# Reading the interface of a minibinder for dihydroorotate dehydrogenase

The starting design is an 85-residue helical minibinder that rests its third and fourth helices, and the loop between them, against a Paenibacillaceae protein annotated as dihydroorotate dehydrogenase (quinone). The target sequence may represent just one domain.

Target sequence: MMEIINSKYYEGYEGEGEMQFIRHLSNGDKYVLRIWDGYFDEIMRELQPEESGWTGIAYYYNVEEPWWEKPWEIPDIDIVIKQLQKIKIDQLSEQSKNLLGELCDMLSSSQELNEVVWIADE

Starting binder: MTVEEYNAWLDSLTPEELDEAFDELSKGHPEIKERYNDLLYGLPFSPPAGGVSAEEKEASLKAFLRRQRRKMLIYLKNAYRKLMQ

Predicted starting complex, target first:
Amino acid sequence: MMEIINSKYYEGYEGEGEMQFIRHLSNGDKYVLRIWDGYFDEIMRELQPEESGWTGIAYYYNVEEPWWEKPWEIPDIDIVIKQLQKIKIDQLSEQSKNLLGELCDMLSSSQELNEVVWIADE
Amino acid sequence: MTVEEYNAWLDSLTPEELDEAFDELSKGHPEIKERYNDLLYGLPFSPPAGGVSAEEKEASLKAFLRRQRRKMLIYLKNAYRKLMQ
Repeated sequence: MMEIINSKYYEGYEGEGEMQFIRHLSNGDKYVLRIWDGYFDEIMRELQPEESGWTGIAYYYNVEEPWWEKPWEIPDIDIVIKQLQKIKIDQLSEQSKNLLGELCDMLSSSQELNEVVWIADE
Repeated sequence: MTVEEYNAWLDSLTPEELDEAFDELSKGHPEIKERYNDLLYGLPFSPPAGGVSAEEKEASLKAFLRRQRRKMLIYLKNAYRKLMQ
């Protein structure tokens, strides 16, 4: 098993909070996207509630935050992709816009390949 | 004091005690003071738009405050480790 680490969105923030998206590749390797907490929060705060309240990953971010105790498996990647695609990028920094694009691309590939993706708070 | 003892002590502090600890740790280290303040105030709470109940609004505020505390604790723990070196 190999671990492939992308630190692009964490560089410069050593010693500060980090979120990880951990993709379990179909070949048995892991791909780890390291994210500075600030960029993650910038993206997550743009998720909007539905008429029924918080849904999908917005519910977990705004209410539970299950990933702080232990790595948390995304239960339905398709829902997360759809929520991220609705985000209006006007308020995002350039790095957060780039991160959002990479997250959507990664999650779409994982969904197509039936891969498991975890979120961890490091 | 070891790093592990220091970290446990920080985890035990009330918000008021954490402010006092920050003041002590930042003496002679303006870069620590500046970055801590940037972390504290850099991304203010954004109340949710309509569509959420009062209970969900309160949960969102609590989650925001927990995230801010975690960010500050992580920073202070790492800043202290550097000072011990």

The target offers a largely acidic surface. Its Glu16, Asp41, Glu65 and Asp121 form salt bridges with basic side chains on the binder's helices, while the binder's loop runs across target Arg45 and Trp54. Every structure and every shift in binding described here comes from computation, and none has been checked by experiment.

Each design makes one substitution in the parent, meaning the best binder so far, and is compared with it.

## The loop beside target Arg45

Binder Leu43 lies against target Asp41 and Arg45. What happens when p.Leu43Lys puts a positive charge there?

The modelled interaction gets weaker. Lys43 still touches Arg45, bringing like charges together, and no longer rests on Asp41. The hydrogen bond from the backbone of binder Pro44 to Arg45 is among the other contacts lost. Repulsion is a likely cause, and the parent keeps its leucine.

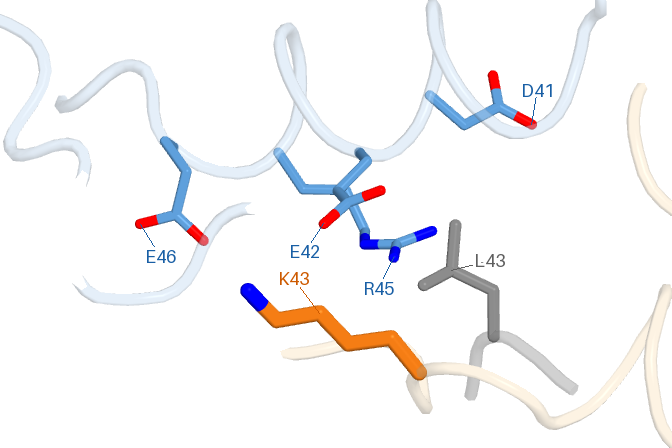
The p.Leu43Lys site, with the old side chain in gray, the new one in orange, and target Asp41, Glu42, Arg45 and Glu46 in blue. Dashes in these pictures mark polar contacts in a single prediction; the discussion ignores those that don't recur across predictions.

How does p.Leu43Arg fare in place of the same leucine, next to target Asp41 and Arg45?

The calculation strongly disfavors it. Arg43 also sits close to target Arg45, and the hydrogen bond from binder Pro44 again disappears. The pattern suggests that the nearest charged neighbor can matter more than the overall acidity of a surface.

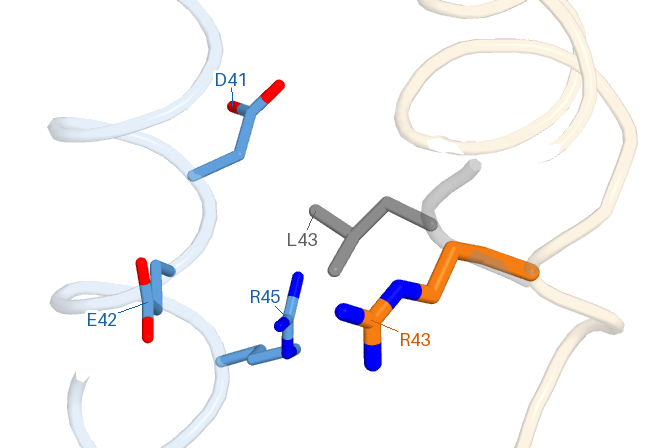
Binder p.Leu43Arg beside target Asp41, Glu42 and Arg45.

Further along the loop, binder Ser46 only grazes target Arg45. What does p.Ser46Lys do?

This substitution is expected to enhance affinity, and it joins the parent. Lys46 lies along Arg45 and forms a salt bridge with target Glu46, although binder Ser60 loses its hydrogen bond to target Trp54. Lysine's length probably lets it bring its charge to an acid that serine cannot reach.

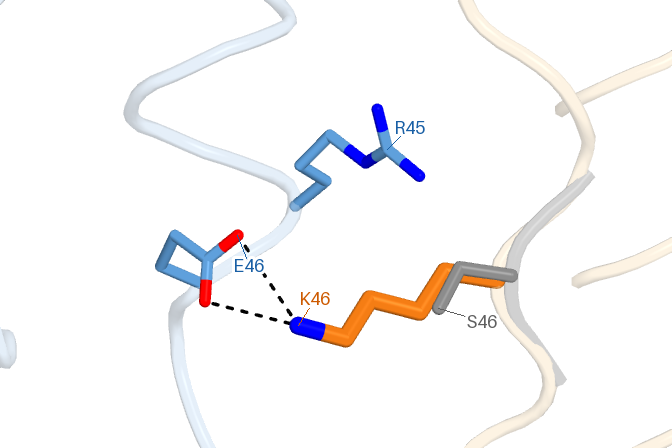
Binder p.Ser46Lys with target Arg45 and Glu46.

## Helix 3

Binder Leu39 leans on target Glu16. What follows when p.Leu39Tyr introduces an aromatic ring and a hydroxyl?

The modelled interaction gets stronger, so Tyr39 is carried forward with Lys46. The tyrosine keeps the Glu16 contact, extends to target Trp36 and Asp37, and hydrogen bonds to Asp37 and the backbone of target Gly17. Binder Asn78 loses its hydrogen bond to the target's Gly15 backbone, but the broader packing and new polar partners apparently outweigh that.

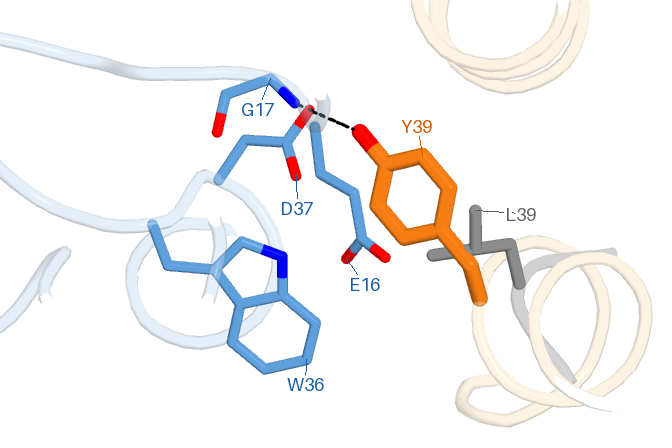
Binder p.Leu39Tyr among target Glu16, Gly17, Trp36 and Asp37.

Next door, binder Asp38 has no lasting contact with the target. Does lengthening it through p.Asp38Glu matter?

Predicted affinity is essentially unchanged, and the parent retains Asp38. The glutamate finds no steady partner either, which fits a substitution that preserves charge outside the contact surface.

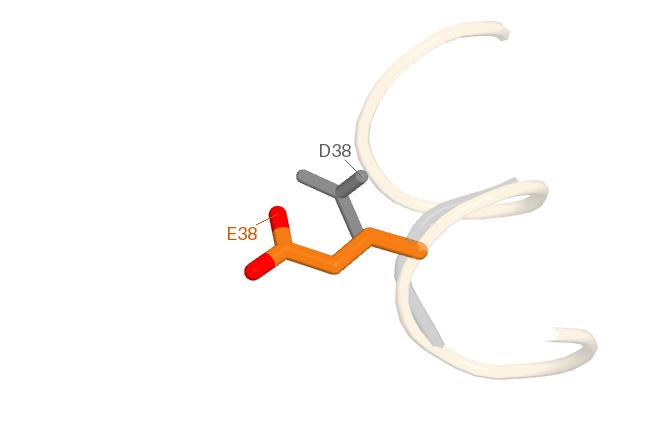
The p.Asp38Glu site, with no target residue near enough to draw.

## The loop from target Arg45 to Trp54

Binder Ala49 just brushes target Gln48. What comes of giving it an amide with p.Ala49Asn?

The calculation rates the two designs about equally, so Ala49 stays. Asn49 settles against Gln48 and makes a backbone hydrogen bond with it. Such a bond does not require an asparagine side chain, which may be why the substitution adds so little.

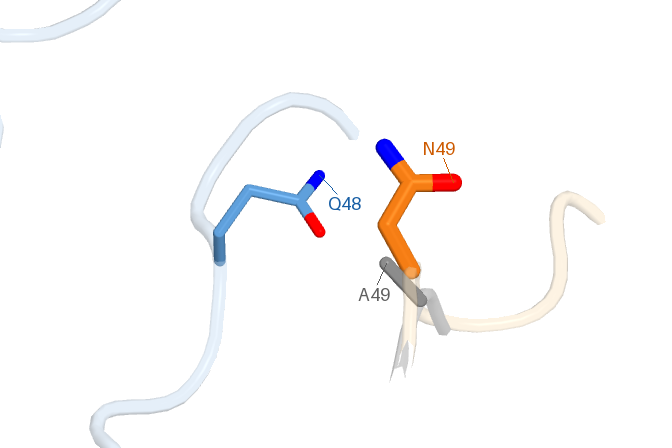
Binder p.Ala49Asn next to target Gln48.

Binder Lys46 runs along target Arg45 and pairs with Glu46. How does the neutral side chain of p.Lys46Gln compare?

This design is expected to be a much weaker binder. Gln46 touches Arg45 and hydrogen bonds to it, but the salt bridge is gone, as is a backbone hydrogen bond between binder Glu56 and target Trp54. Since both serine and glutamine trail lysine, the charge pair with Glu46 is probably what makes this position valuable.

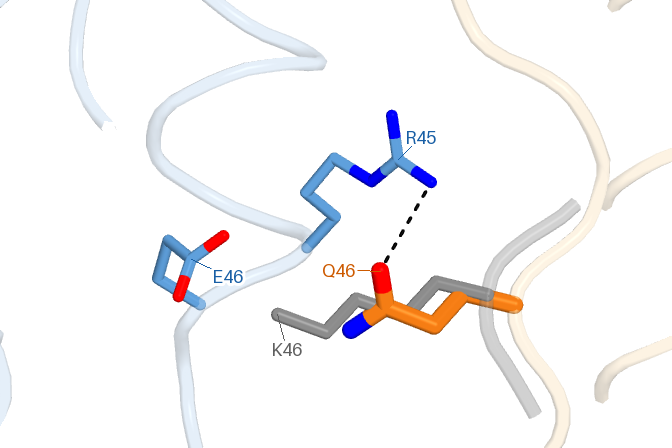
Binder p.Lys46Gln with target Arg45 and Glu46.

Binder Val52 sits by the target loop containing Pro49, Gly53 and Trp54, touching each. What is the effect of the larger p.Val52Trp?

It is expected to reduce affinity sharply. Trp52 keeps only the Trp54 contact, and binder Ser60 and Arg66 lose hydrogen bonds to target Asn62 and Val63, respectively. The indole seems too bulky for valine's place and may displace the neighboring helix.

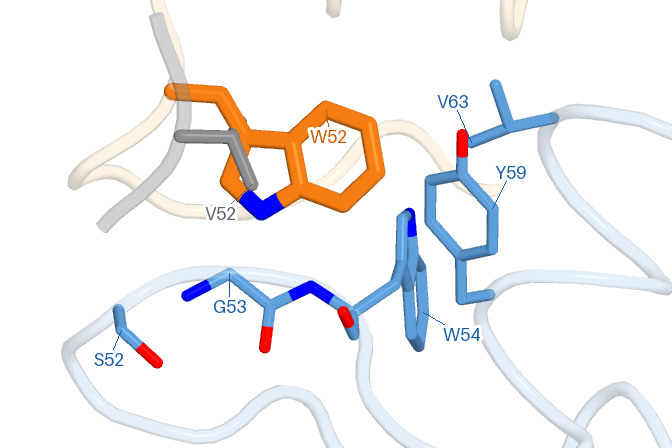
Binder p.Val52Trp near target Gly53, Trp54 and Val63, with the old binder overlaid on the new pose.

## Helix 4

Binder Ile74 rests on target Glu16 and Gly17. How does this spot respond to p.Ile74Tyr?

The modelled interaction becomes far weaker. Tyr74 touches the same residues without gaining a hydrogen bond, and the distant backbone bond between binder Glu56 and target Trp54 is lost. The larger ring may alter how the helix sits, though the local contacts do not explain so large a drop.

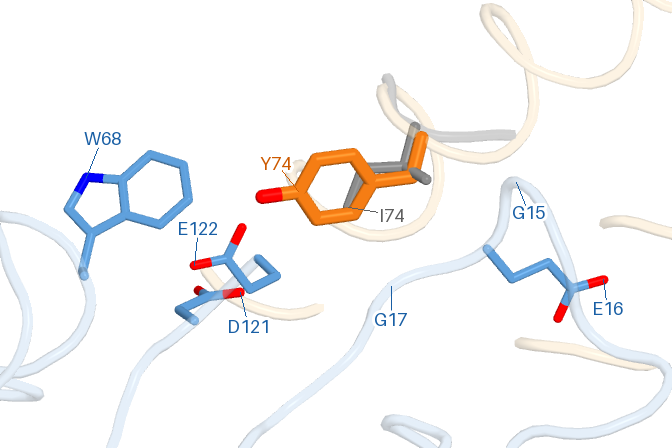
Binder p.Ile74Tyr with nearby target residues, including Glu16, Gly17, Trp68 and Asp121.

In the parent, binder Ser60 nestles against target Asn62 and hydrogen bonds with it, including backbone to backbone. What does p.Ser60Tyr change?

It is expected to hurt considerably. Tyr60 touches target Trp54 and Asn62, but the hydrogen bonds to Asn62 vanish, and binder Arg67 loses its salt bridge with target Asp41. A small polar residue probably permits a close approach that the ring obstructs.

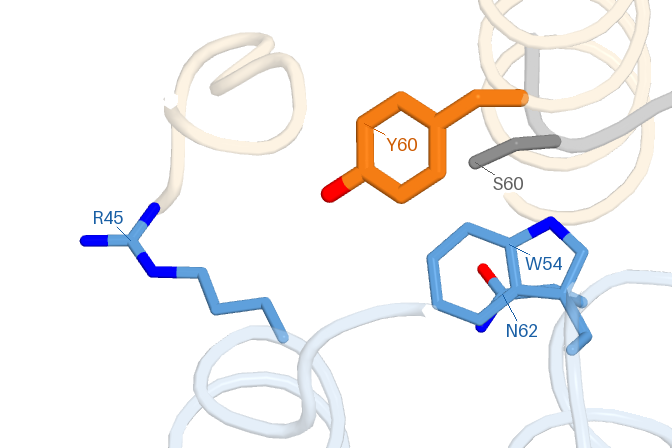
Binder p.Ser60Tyr with target Arg45, Trp54 and Asn62.

What if binder Ile74, in contact with target Glu16 and Gly17, becomes polar through p.Ile74Asn?

The calculation heavily disfavors this design. Asn74 only skims target Gly15 and Gly17, while binder Ser60 trades a hydrogen bond with target Asn62 for one with Trp54. Taken with the tyrosine result, this suggests that position 74 needs a nonpolar side chain of about isoleucine's size and shape.

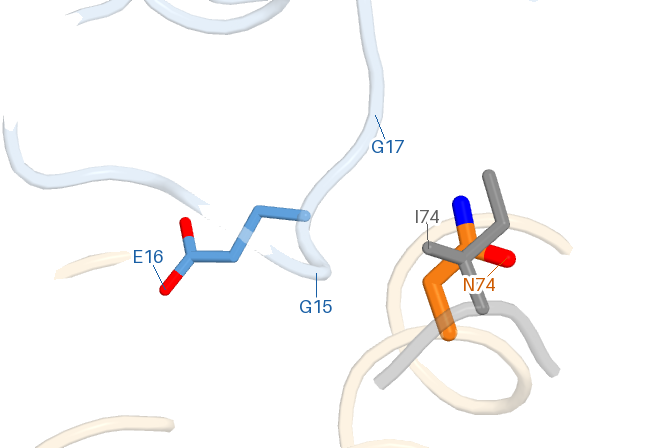
Binder p.Ile74Asn beside target Gly15, Glu16 and Gly17.

Binder Arg70 lies against target Trp68 and Asp121 and forms a salt bridge with the latter. Where does p.Arg70Val lead?

A far weaker binder is expected. The calculation cannot place this design reliably on the target, so no new contacts can be described. A short, uncharged valine would presumably give up both the salt bridge and much of the reach toward Trp68.

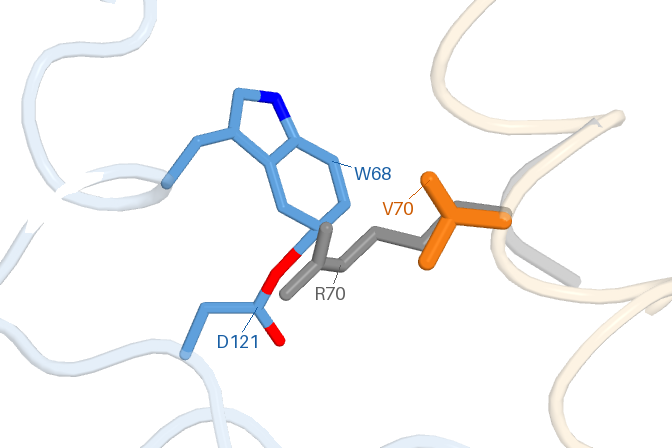
The p.Arg70Val site with target Trp68 and Asp121.

Binder Arg66 touches target Trp68, pairs with Glu65 and hydrogen bonds to the Val63 backbone. What happens with p.Arg66Met, which is long but uncharged?

Predicted affinity falls steeply. Met66 preserves the Trp68 contact but neither polar interaction, and binder Arg67 loses its bridge to target Asp41. Packing alone appears insufficient here, so the parent keeps Arg66.

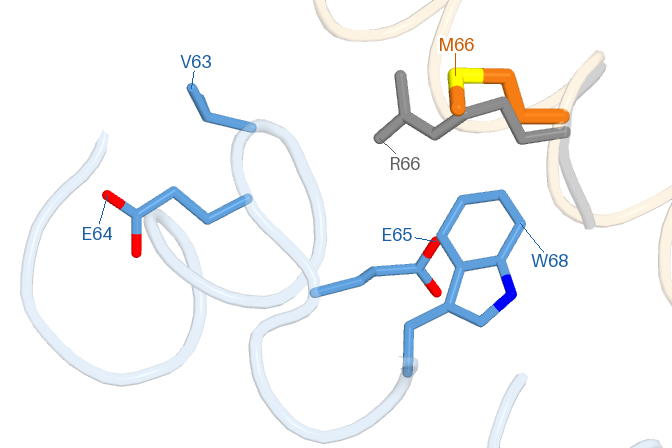
Binder p.Arg66Met with target Val63, Glu64, Glu65 and Trp68.

## The loop beside target Glu42

In the parent carrying Tyr39 and Lys46, binder Leu43 contacts target Glu42 as well as Asp41 and Arg45. How does p.Leu43Lys behave in this setting?

The modelled interaction gets much weaker. Lys43 forms a salt bridge with Glu42, yet it remains close to the positive Arg45, and binder Glu56, Ser60 and Arg67 all lose polar contacts. As with the earlier basic residues here, repulsion and lost packing probably dominate.

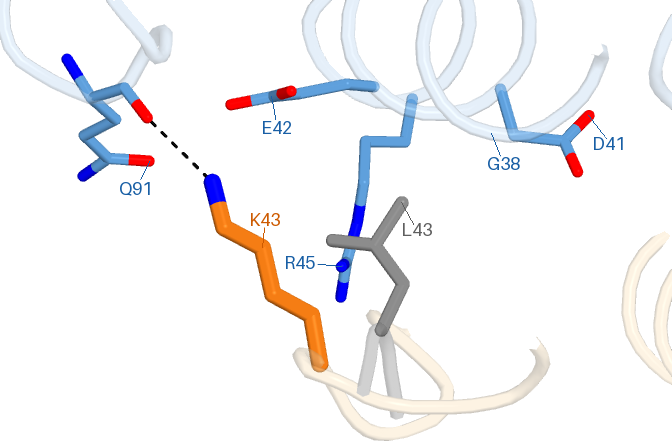
Binder p.Leu43Lys among target Gly38, Asp41, Glu42, Arg45 and Gln91.

## The Trp54 contact and helix 2

Binder Glu56 rests on target Trp54 and shares a backbone hydrogen bond with it. Does shortening the side chain by p.Glu56Asp make a difference?

The calculation shows no clear preference, and Glu56 stays. Asp56 maintains both the packing and the hydrogen bond, suggesting that neither depends on glutamate's extra length.

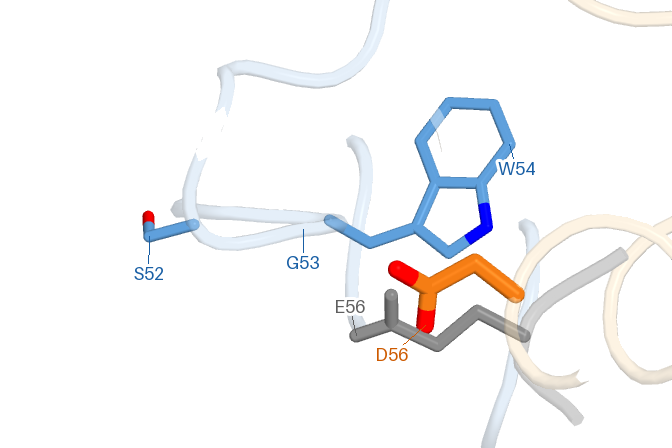
Binder p.Glu56Asp with target Ser52, Gly53 and Trp54.

Binder Phe22, in helix 2, makes no persistent contact with the target. What results from removing its ring with p.Phe22Ala?

The substitution is expected to help, and this design becomes the parent. Ala22 does not engage the target either, and binder Arg70 loses some packing against target Asp121, so the contacts do not explain the gain. An adjustment among the binder's own helices is one possibility.

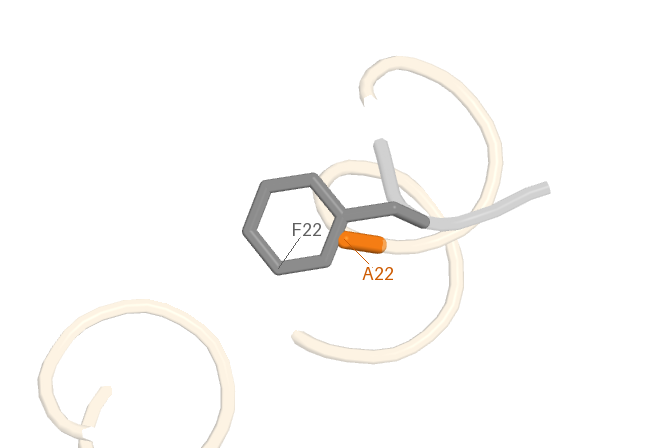
The p.Phe22Ala site, with no target residue close enough to show.

## The whole interface

The best design combines p.Phe22Ala/p.Leu39Tyr/p.Ser46Lys. It is expected to be a much stronger binder than the start, and its interface is predicted with confidence.

Final binder: MTVEEYNAWLDSLTPEELDEAADELSKGHPEIKERYNDYLYGLPFKPPAGGVSAEEKEASLKAFLRRQRRKMLIYLKNAYRKLMQ

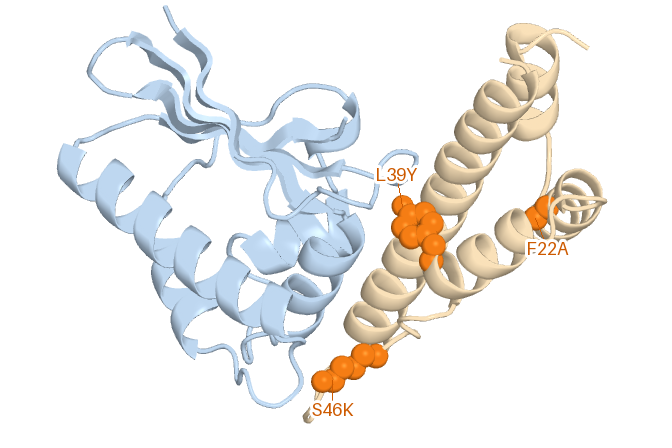
The final complex, with the target in pale blue, the binder in pale orange, and the side chains of p.Phe22Ala/p.Leu39Tyr/p.Ser46Lys as orange spheres.

The predictions favor a basic face on binder helix 4, where Arg66, Arg67, Arg70 and Lys71 meet target Glu65, Asp41 and Asp121. They also favor a lysine at binder position 46 to reach target Glu46, and a tyrosine at 39 to combine packing with hydrogen bonds around target Gly17 and Asp37. Between these anchors they prefer aliphatic residues at binder positions 43, 52 and 74, and a small polar one at 60. Alanine is preferred to phenylalanine at 22 for unclear reasons, while the modest substitutions at 38, 49 and 56 make little difference.

The calculations argue against a positive charge at binder position 43, large rings at 52, 60 or 74, a small polar residue at 74, and loss of the charge at 46, 66 or 70. On this acidic target, they favor positive side chains that reach a specific acid while leaving the close packing around them intact.